User: The target is a CBS domain-containing protein from Actinomycetes: MTAPDFRGASTVGEAMLRVPKVLDASATAGEVRALFEDDHVHAALVVSGETLLSVVERPDLDGLPDALPACRAGRVTGRVVGPEADLYATWLSMSRRRLAVVDASGRLLGLLCLKRSGRGFCSDADVAARAQDRESGCRGGPSRTAPACFSASPL

The starting minibinder is: NEDKEEVKYIKKVYNKYLGSEKFSETLIKLLQPGSGFGVNLSSQKAWELHLEIRRLFIIGEDEKVIEALKEFGVSPKNFVKVLKEVEKRVQ

Here is the predicted structure of the unmutated complex.
């Protein structure tokens, strides 16, 4: 009973979050370090325009000065996948819970976010529902549950 | 020293075809088995190598390109041979 729930998706592109938050190329390692103070944030996506420059993970920052450009931290190797990749094969091979989804030209298309359970992927609807609950909660709405894919939503 | 000249050539080609999907697709194909250039990367690895080299040039860390090629088991000489063929095909 370990089969994942892919909600009918067969490719990475069908399962990815389409509006990942990103850091601009001017971002610093110190700014990324500050973002990682939120325990639910596990990766930062650094872009120039649409081009992905780096995926920064927490250990990448060890020993780096705060002023270092964030794009010089991290890497893309082992942290990217194409949108046409088979979702099941990708799920089987993932050694981490986040993969940046990038086209052949290096443009960032989305973020594949493995749920903490490991049994499925966070959807844009999950992220939108979390944002809606936050807005409602600010107006005195009911307490909300933390979204399952916090670490898949870089800035 | 030969590595420095090879990096200069590789950079020249990457800059010339910046943003070209045809360049990227052709390069990734020719880094896979059967090309005859002594490069035998899976499609995923060929693509990752391409993206890593491209980003290194964009961020000005040209000196790390040789390290990236070594990590992927690709000689700079063979990579240059592939790029020359890519240029012929994408003109």
């Amino acid at each position: 009973m370990t089969a994942p729930d892919f909600r009918g998706a067969s490719t990475v592109g069908e399962a990815m979050l389409r509006v990942p938050k990103v850091l601009d190329a001017s971002a610093t390692a110190g700014e990324v370090r500050a973002l990682f103070e939120d325990d639910h944030v596990h990766a930062a996506l650094v872009v120039s325009g649409e081009t992905l420059l780096s995926v920064v993970e927490r250990p990448d920052l060890d020993g780096l000065p705060d002023a270092l450009p964030a794009c010089r931290a991290g890497r893309v190797t082992g942290r990217v996948v194409g949108p046409e990749a088979d979702l099941y094969a990708t799920w089987l091979s993932m050694s981490r819970r986040r993969l940046a989804v990038v086209d052949a030209s290096g443009r960032l298309l989305g973020l594949l976010c493995l749920k903490r359970s490991g049994r499925g992927f966070c959807s844009d609807a999950d992220v939108a529902a979390r944002a809606q609950d936050r807005e409602s909660g600010c107006r005195g709405g009911p307490s909300r549950t933390a979204p399952a894919c916090f670490s898949a939503s870089p800035l | 020293n030969e590595d420095k000249e090879e990096v200069k050539y590789i950079k020249k080609v990457y800059n010339k075809y910046l943003g070209s999907e045809k360049f990227s697709e052709t390069l990734i194909k020719l880094l896979q088995p059967g090309s005859g250039f002594g490069v035998n990367l899976s499609s995923q690895k060929a693509w990752e190598l391409h993206l890593e080299i491209r980003r290194l040039f964009i961020i000005g860390e040209d000196e790390k390109v040789i390290e990236a090629l070594k990590e992927f088991g690709v000689s700079p000489k063979n990579f240059v041979k592939v790029l020359k063929e890519v240029e012929k095909r994408v003109q």

Where do they meet?

Expert: The binder's third helix lies across target L53, C71 and R72, the loop from G74 to G82, and V102 to S105. All structures and binding effects here come from computation, not experiment.

User: What do E21L and H50N do?

Expert: Binder E21 forms a salt bridge with target R107, and H50 grazes target A104. The mutant is predicted to bind more tightly and becomes the baseline. L21 rests against target D103, A104 and S105, while N50 hydrogen-bonds to A104's backbone. Either mutation could help secure this loop.

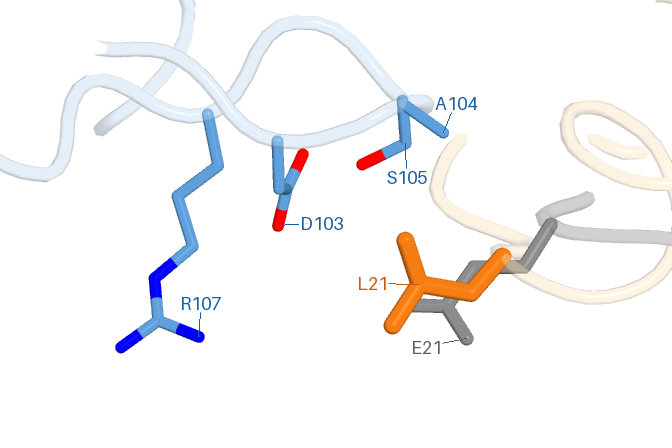
E21L, old side chain gray and new orange, with target D103, A104, S105 and R107 in blue. Only one of the repeated predictions is pictured each time, with dashes for its possible hydrogen bonds; the text counts only contacts that most of the models share.

User: And E48S with I59W?

Expert: E48 touches target T77 and bonds to G78's backbone; I59 touches target L53 and C71, its backbone bonding to R72. Predicted affinity is far lower. No reliable pose emerges, so contacts cannot explain why.

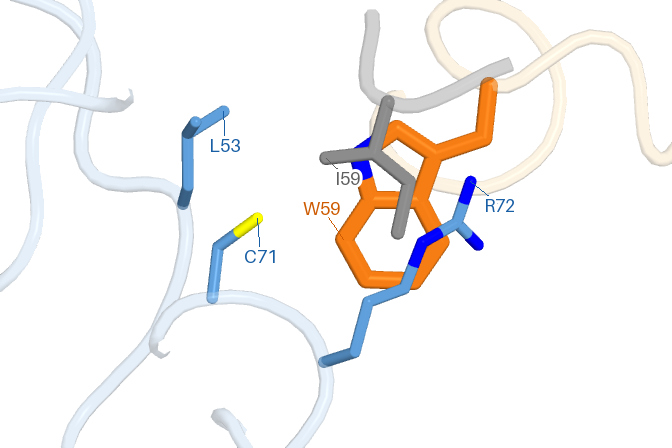
I59W with target L53, C71 and R72.

User: What about W47N with I59F?

Expert: W47 covers target G82 and V102 to A104, while I59 meets target L53 and C71. The pair is predicted to weaken binding greatly. F59 keeps those neighbors, but N47 makes little contact and the binder shifts. Lost nonpolar packing may contribute, though neither mutation is isolated.

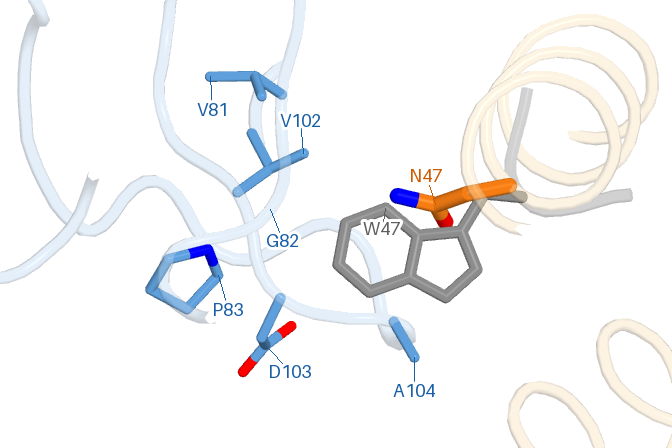
W47N with target G82, V102, D103 and A104.

User: W47I with R55K?

Expert: W47 covers that same patch; R55 touches target L53 and V76 and hydrogen-bonds to the L53 and C71 backbones. Predicted affinity is about unchanged, so the baseline stays. I47 only brushes target V102, but K55 keeps both bonds, suggesting that another long, positive donor can serve.

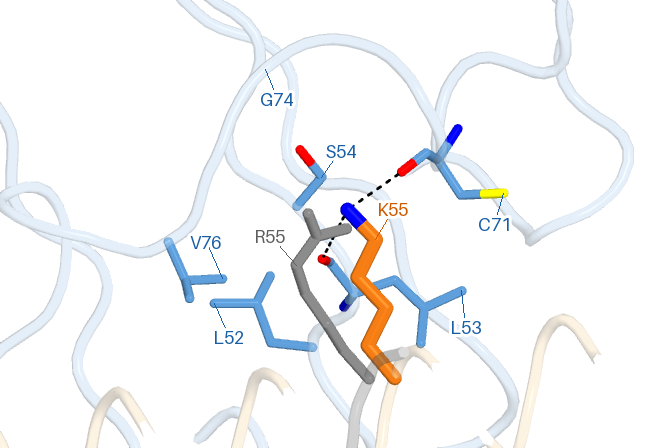
R55K with target L53, C71 and V76.

User: How do R54N and E61D fare?

Expert: R54 bonds to target S105's backbone, and E61 forms a salt bridge with target R72. These mutations are predicted to strengthen binding, and both are kept. D61 retains the bridge, while N54 hardly reaches target T51 and S105. The contacts leave the gain unexplained.

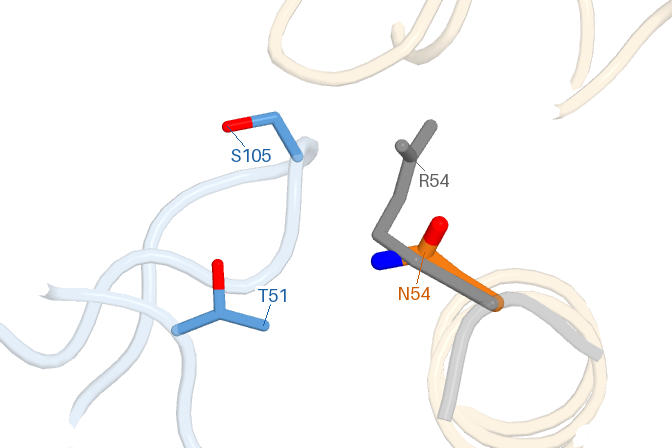
R54N with target T51 and S105.

User: What does E52P do?

Expert: E52, in the third helix, skims target V76 and T77. The mutant is predicted to bind more weakly. P52 sits similarly, but binder Q44, W47 and E48 lose contacts. Proline lacks a backbone NH and probably distorts the helix.

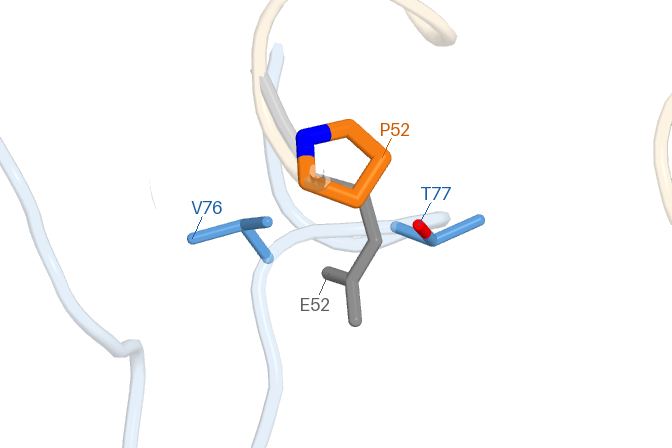
E52P with target V76 and T77.

User: And R55F with F72L?

Expert: R55 bonds to the target's L53 and C71 backbones; binder F72 grazes target T77. This pair is predicted to impair binding severely. F55 lies against L53 and C71 without hydrogen bonds, and L72 has no lasting contact. The missing bonds are the likelier cause, though F72L may contribute.

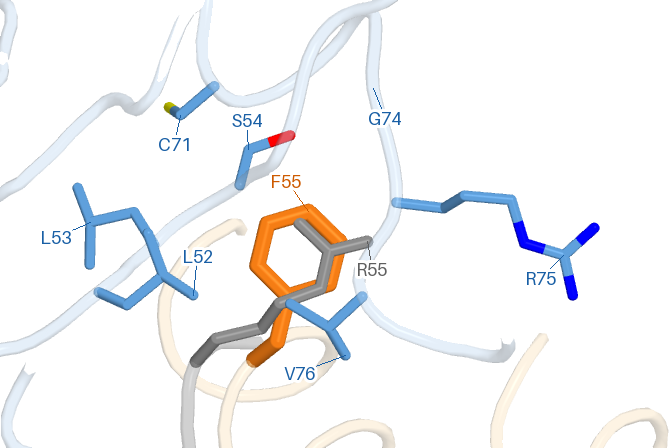
R55F with target L53, C71 and V76.

User: S20D?

Expert: S20, in a binder loop, scarcely meets target S105. Predicted affinity holds steady, and the baseline stands. D20 is equally peripheral, which probably explains the indifference.

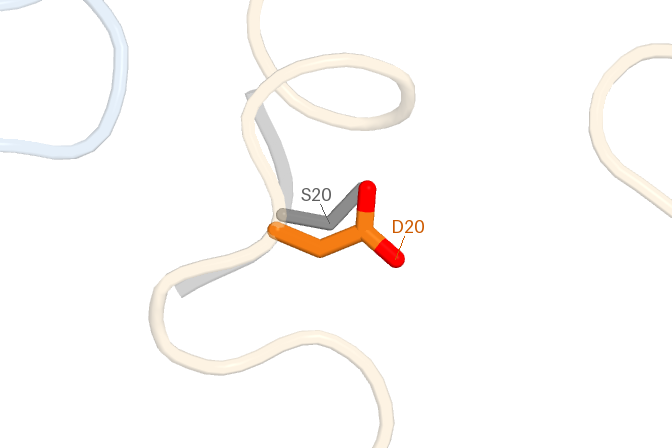
S20D, with no target residue near enough to draw.

User: What happens with I59D?

Expert: I59 nestles against target L53 and C71. Predicted affinity is much lower. D59 keeps the backbone bond to target R72 but loses that packing, and binder R55 loses its bond to L53. A carboxylate likely suits this nonpolar patch poorly.

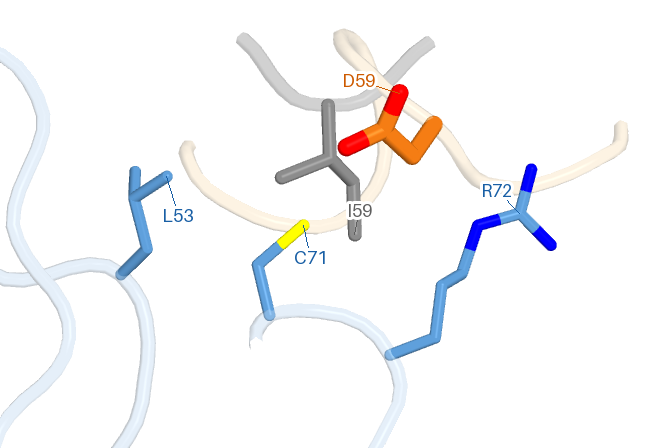
I59D with target L53, C71 and R72.

User: And W47F?

Expert: W47 lies on target G82 and V102 to A104. The mutation is predicted to improve binding and joins the baseline. F47 gives up target D103 but adds V80 and V81, and binder S24 gains a bond to target A104's backbone. The smaller ring seems to fit better among the valines.

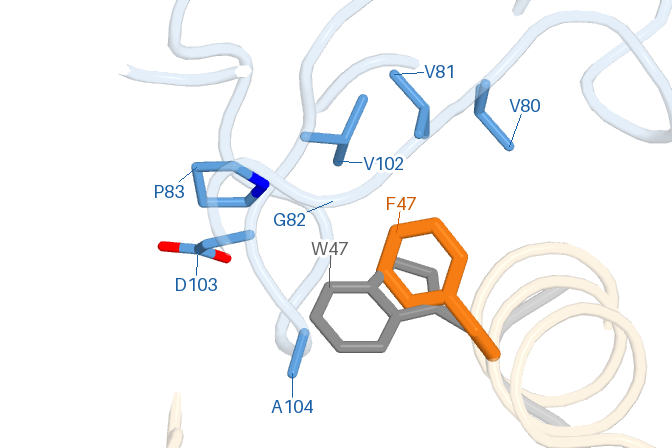
W47F with target V80, V81, G82, V102 and A104.

User: How about Q44L with R55M?

Expert: Both original residues hydrogen-bond to target backbone, Q44 at V80 and R55 at L53 and C71. The mutant is predicted to bind more weakly. L44 merely brushes V80, and M55 only leans on L53. Neither side chain can donate a hydrogen bond, a plausible reason for the decline.

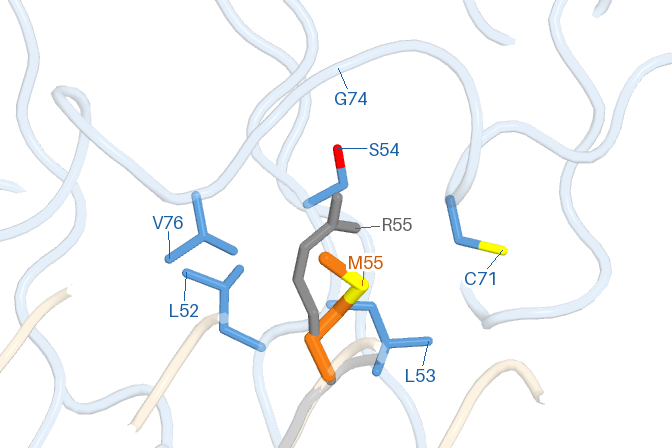
R55M with target L53, C71 and V76.

User: L51Y?

Expert: Binder L51, in the third helix, sits against target V80 and V102. The mutation is predicted to weaken binding sharply. Y51 bonds to the target's L52 and G106 backbones and reaches V76, but leaves V80, while binder I58 loses target T51. The ring may be too bulky, whatever bonds it adds.

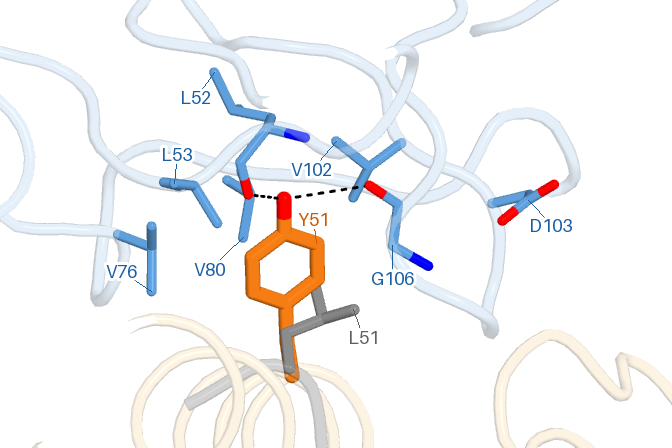
L51Y with target L52, V76, V80, V102 and G106.

User: What about S24V with L51F?

Expert: S24 bonds to target A104's backbone, and L51 touches target V80 and V102. Predicted affinity is far lower. F51 adds target L52, V76 and G106, but V24 loses the bond, and binder L21 and I28 slip off A104. A ring at 51 may again wedge the partners apart, though S24V could share the blame.

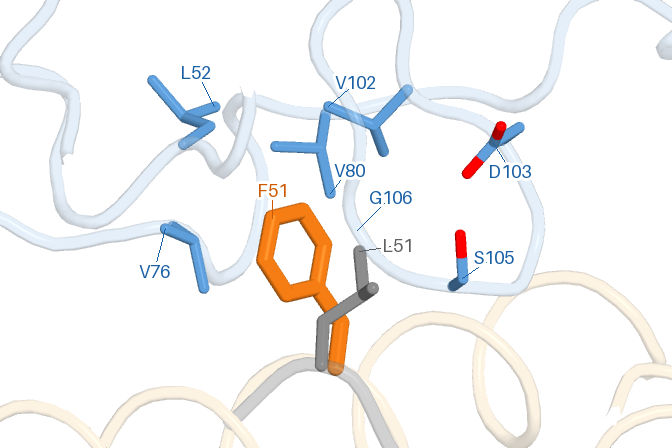
L51F with target L52, V76, V80, V102 and G106.

User: And F47Y?

Expert: F47 contacts target V80 to G82, V102 and A104. Predicted binding is essentially the same, so F47 stays. Y47 hydrogen-bonds to the target backbone at V81, G82 and V102, perhaps just repaying the cost of taking its hydroxyl out of water.

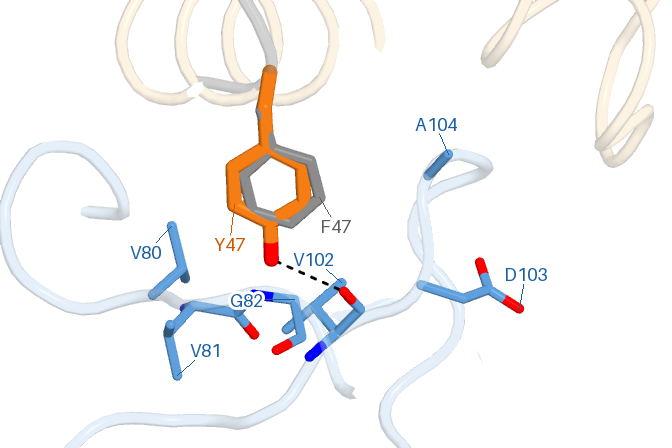
F47Y with target V80, V81, G82, V102 and A104.

User: What do G19D and E48N do?

Expert: G19, in a loop, grazes target S105; E48 touches target T77 and bonds to G78's backbone. Together the mutations are predicted to impair binding. Both new residues make only glancing contact, and binder S24 and Q44 lose their hydrogen bonds to the target. N48 may be too short, but its effect cannot be separated from D19's.

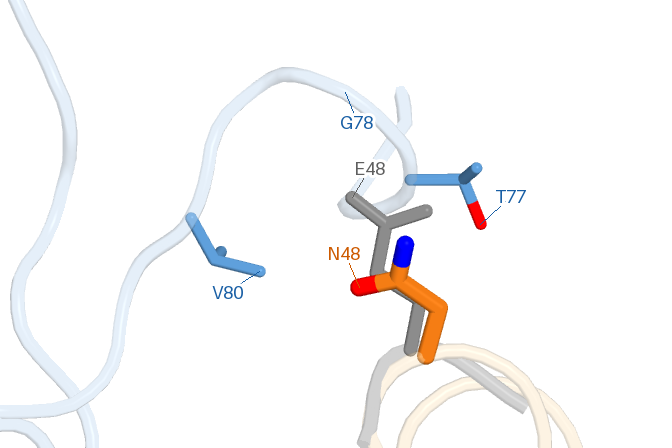
E48N with target T77, G78 and V80.

User: Which design comes out best?

Expert: The baseline carrying E21L, W47F, H50N, R54N and E61D is predicted to bind far more tightly than the start, with a confidently modelled interface. Its sequence is: NEDKEEVKYIKKVYNKYLGSLKFSETLIKLLQPGSGFGVNLSSQKAFELNLEINRLFIIGDDEKVIEALKEFGVSPKNFVKVLKEVEKRVQ

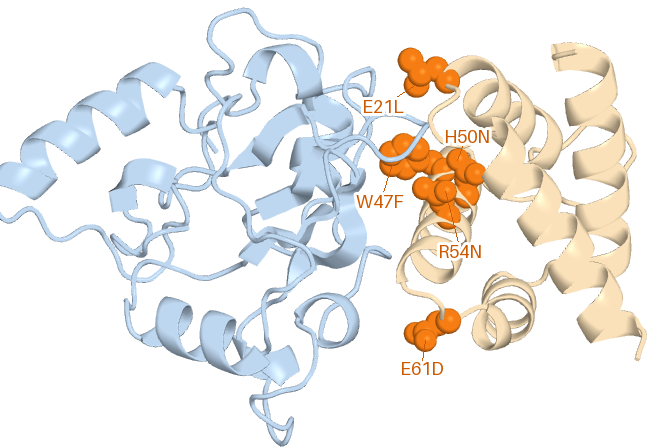
The final complex, target pale blue and binder pale orange, with mutated side chains as orange spheres.

User: What does this target want from a binder?

Expert: The predictions favor a helix that combines well-sized nonpolar side chains with hydrogen bonds to exposed target backbone. At binder position 47, phenylalanine or tyrosine suits the patch around target V80 to G82 better than tryptophan. Leucine is favored at 51, against target V80 and V102, and isoleucine at 59, against target L53 and C71.

Position 55 appears to need a long donor, arginine or perhaps lysine, for the target's L53 and C71 backbones. The best design also holds target V80 and G78 with Q44 and E48, surrounds target A104 with L21, S24 and N50, and pairs D61 with target R72. Evidence for these choices comes from paired mutations, so it is less certain.

The predictions argue against proline within the interface helix, aromatic rings at 51, aspartate and possibly large rings at 59, and nonpolar replacements for side chains that bond to target backbone. They reward fit over sheer contact, since extra hydrogen bonds bring no predicted gain with F47Y and accompany a large predicted loss with L51Y.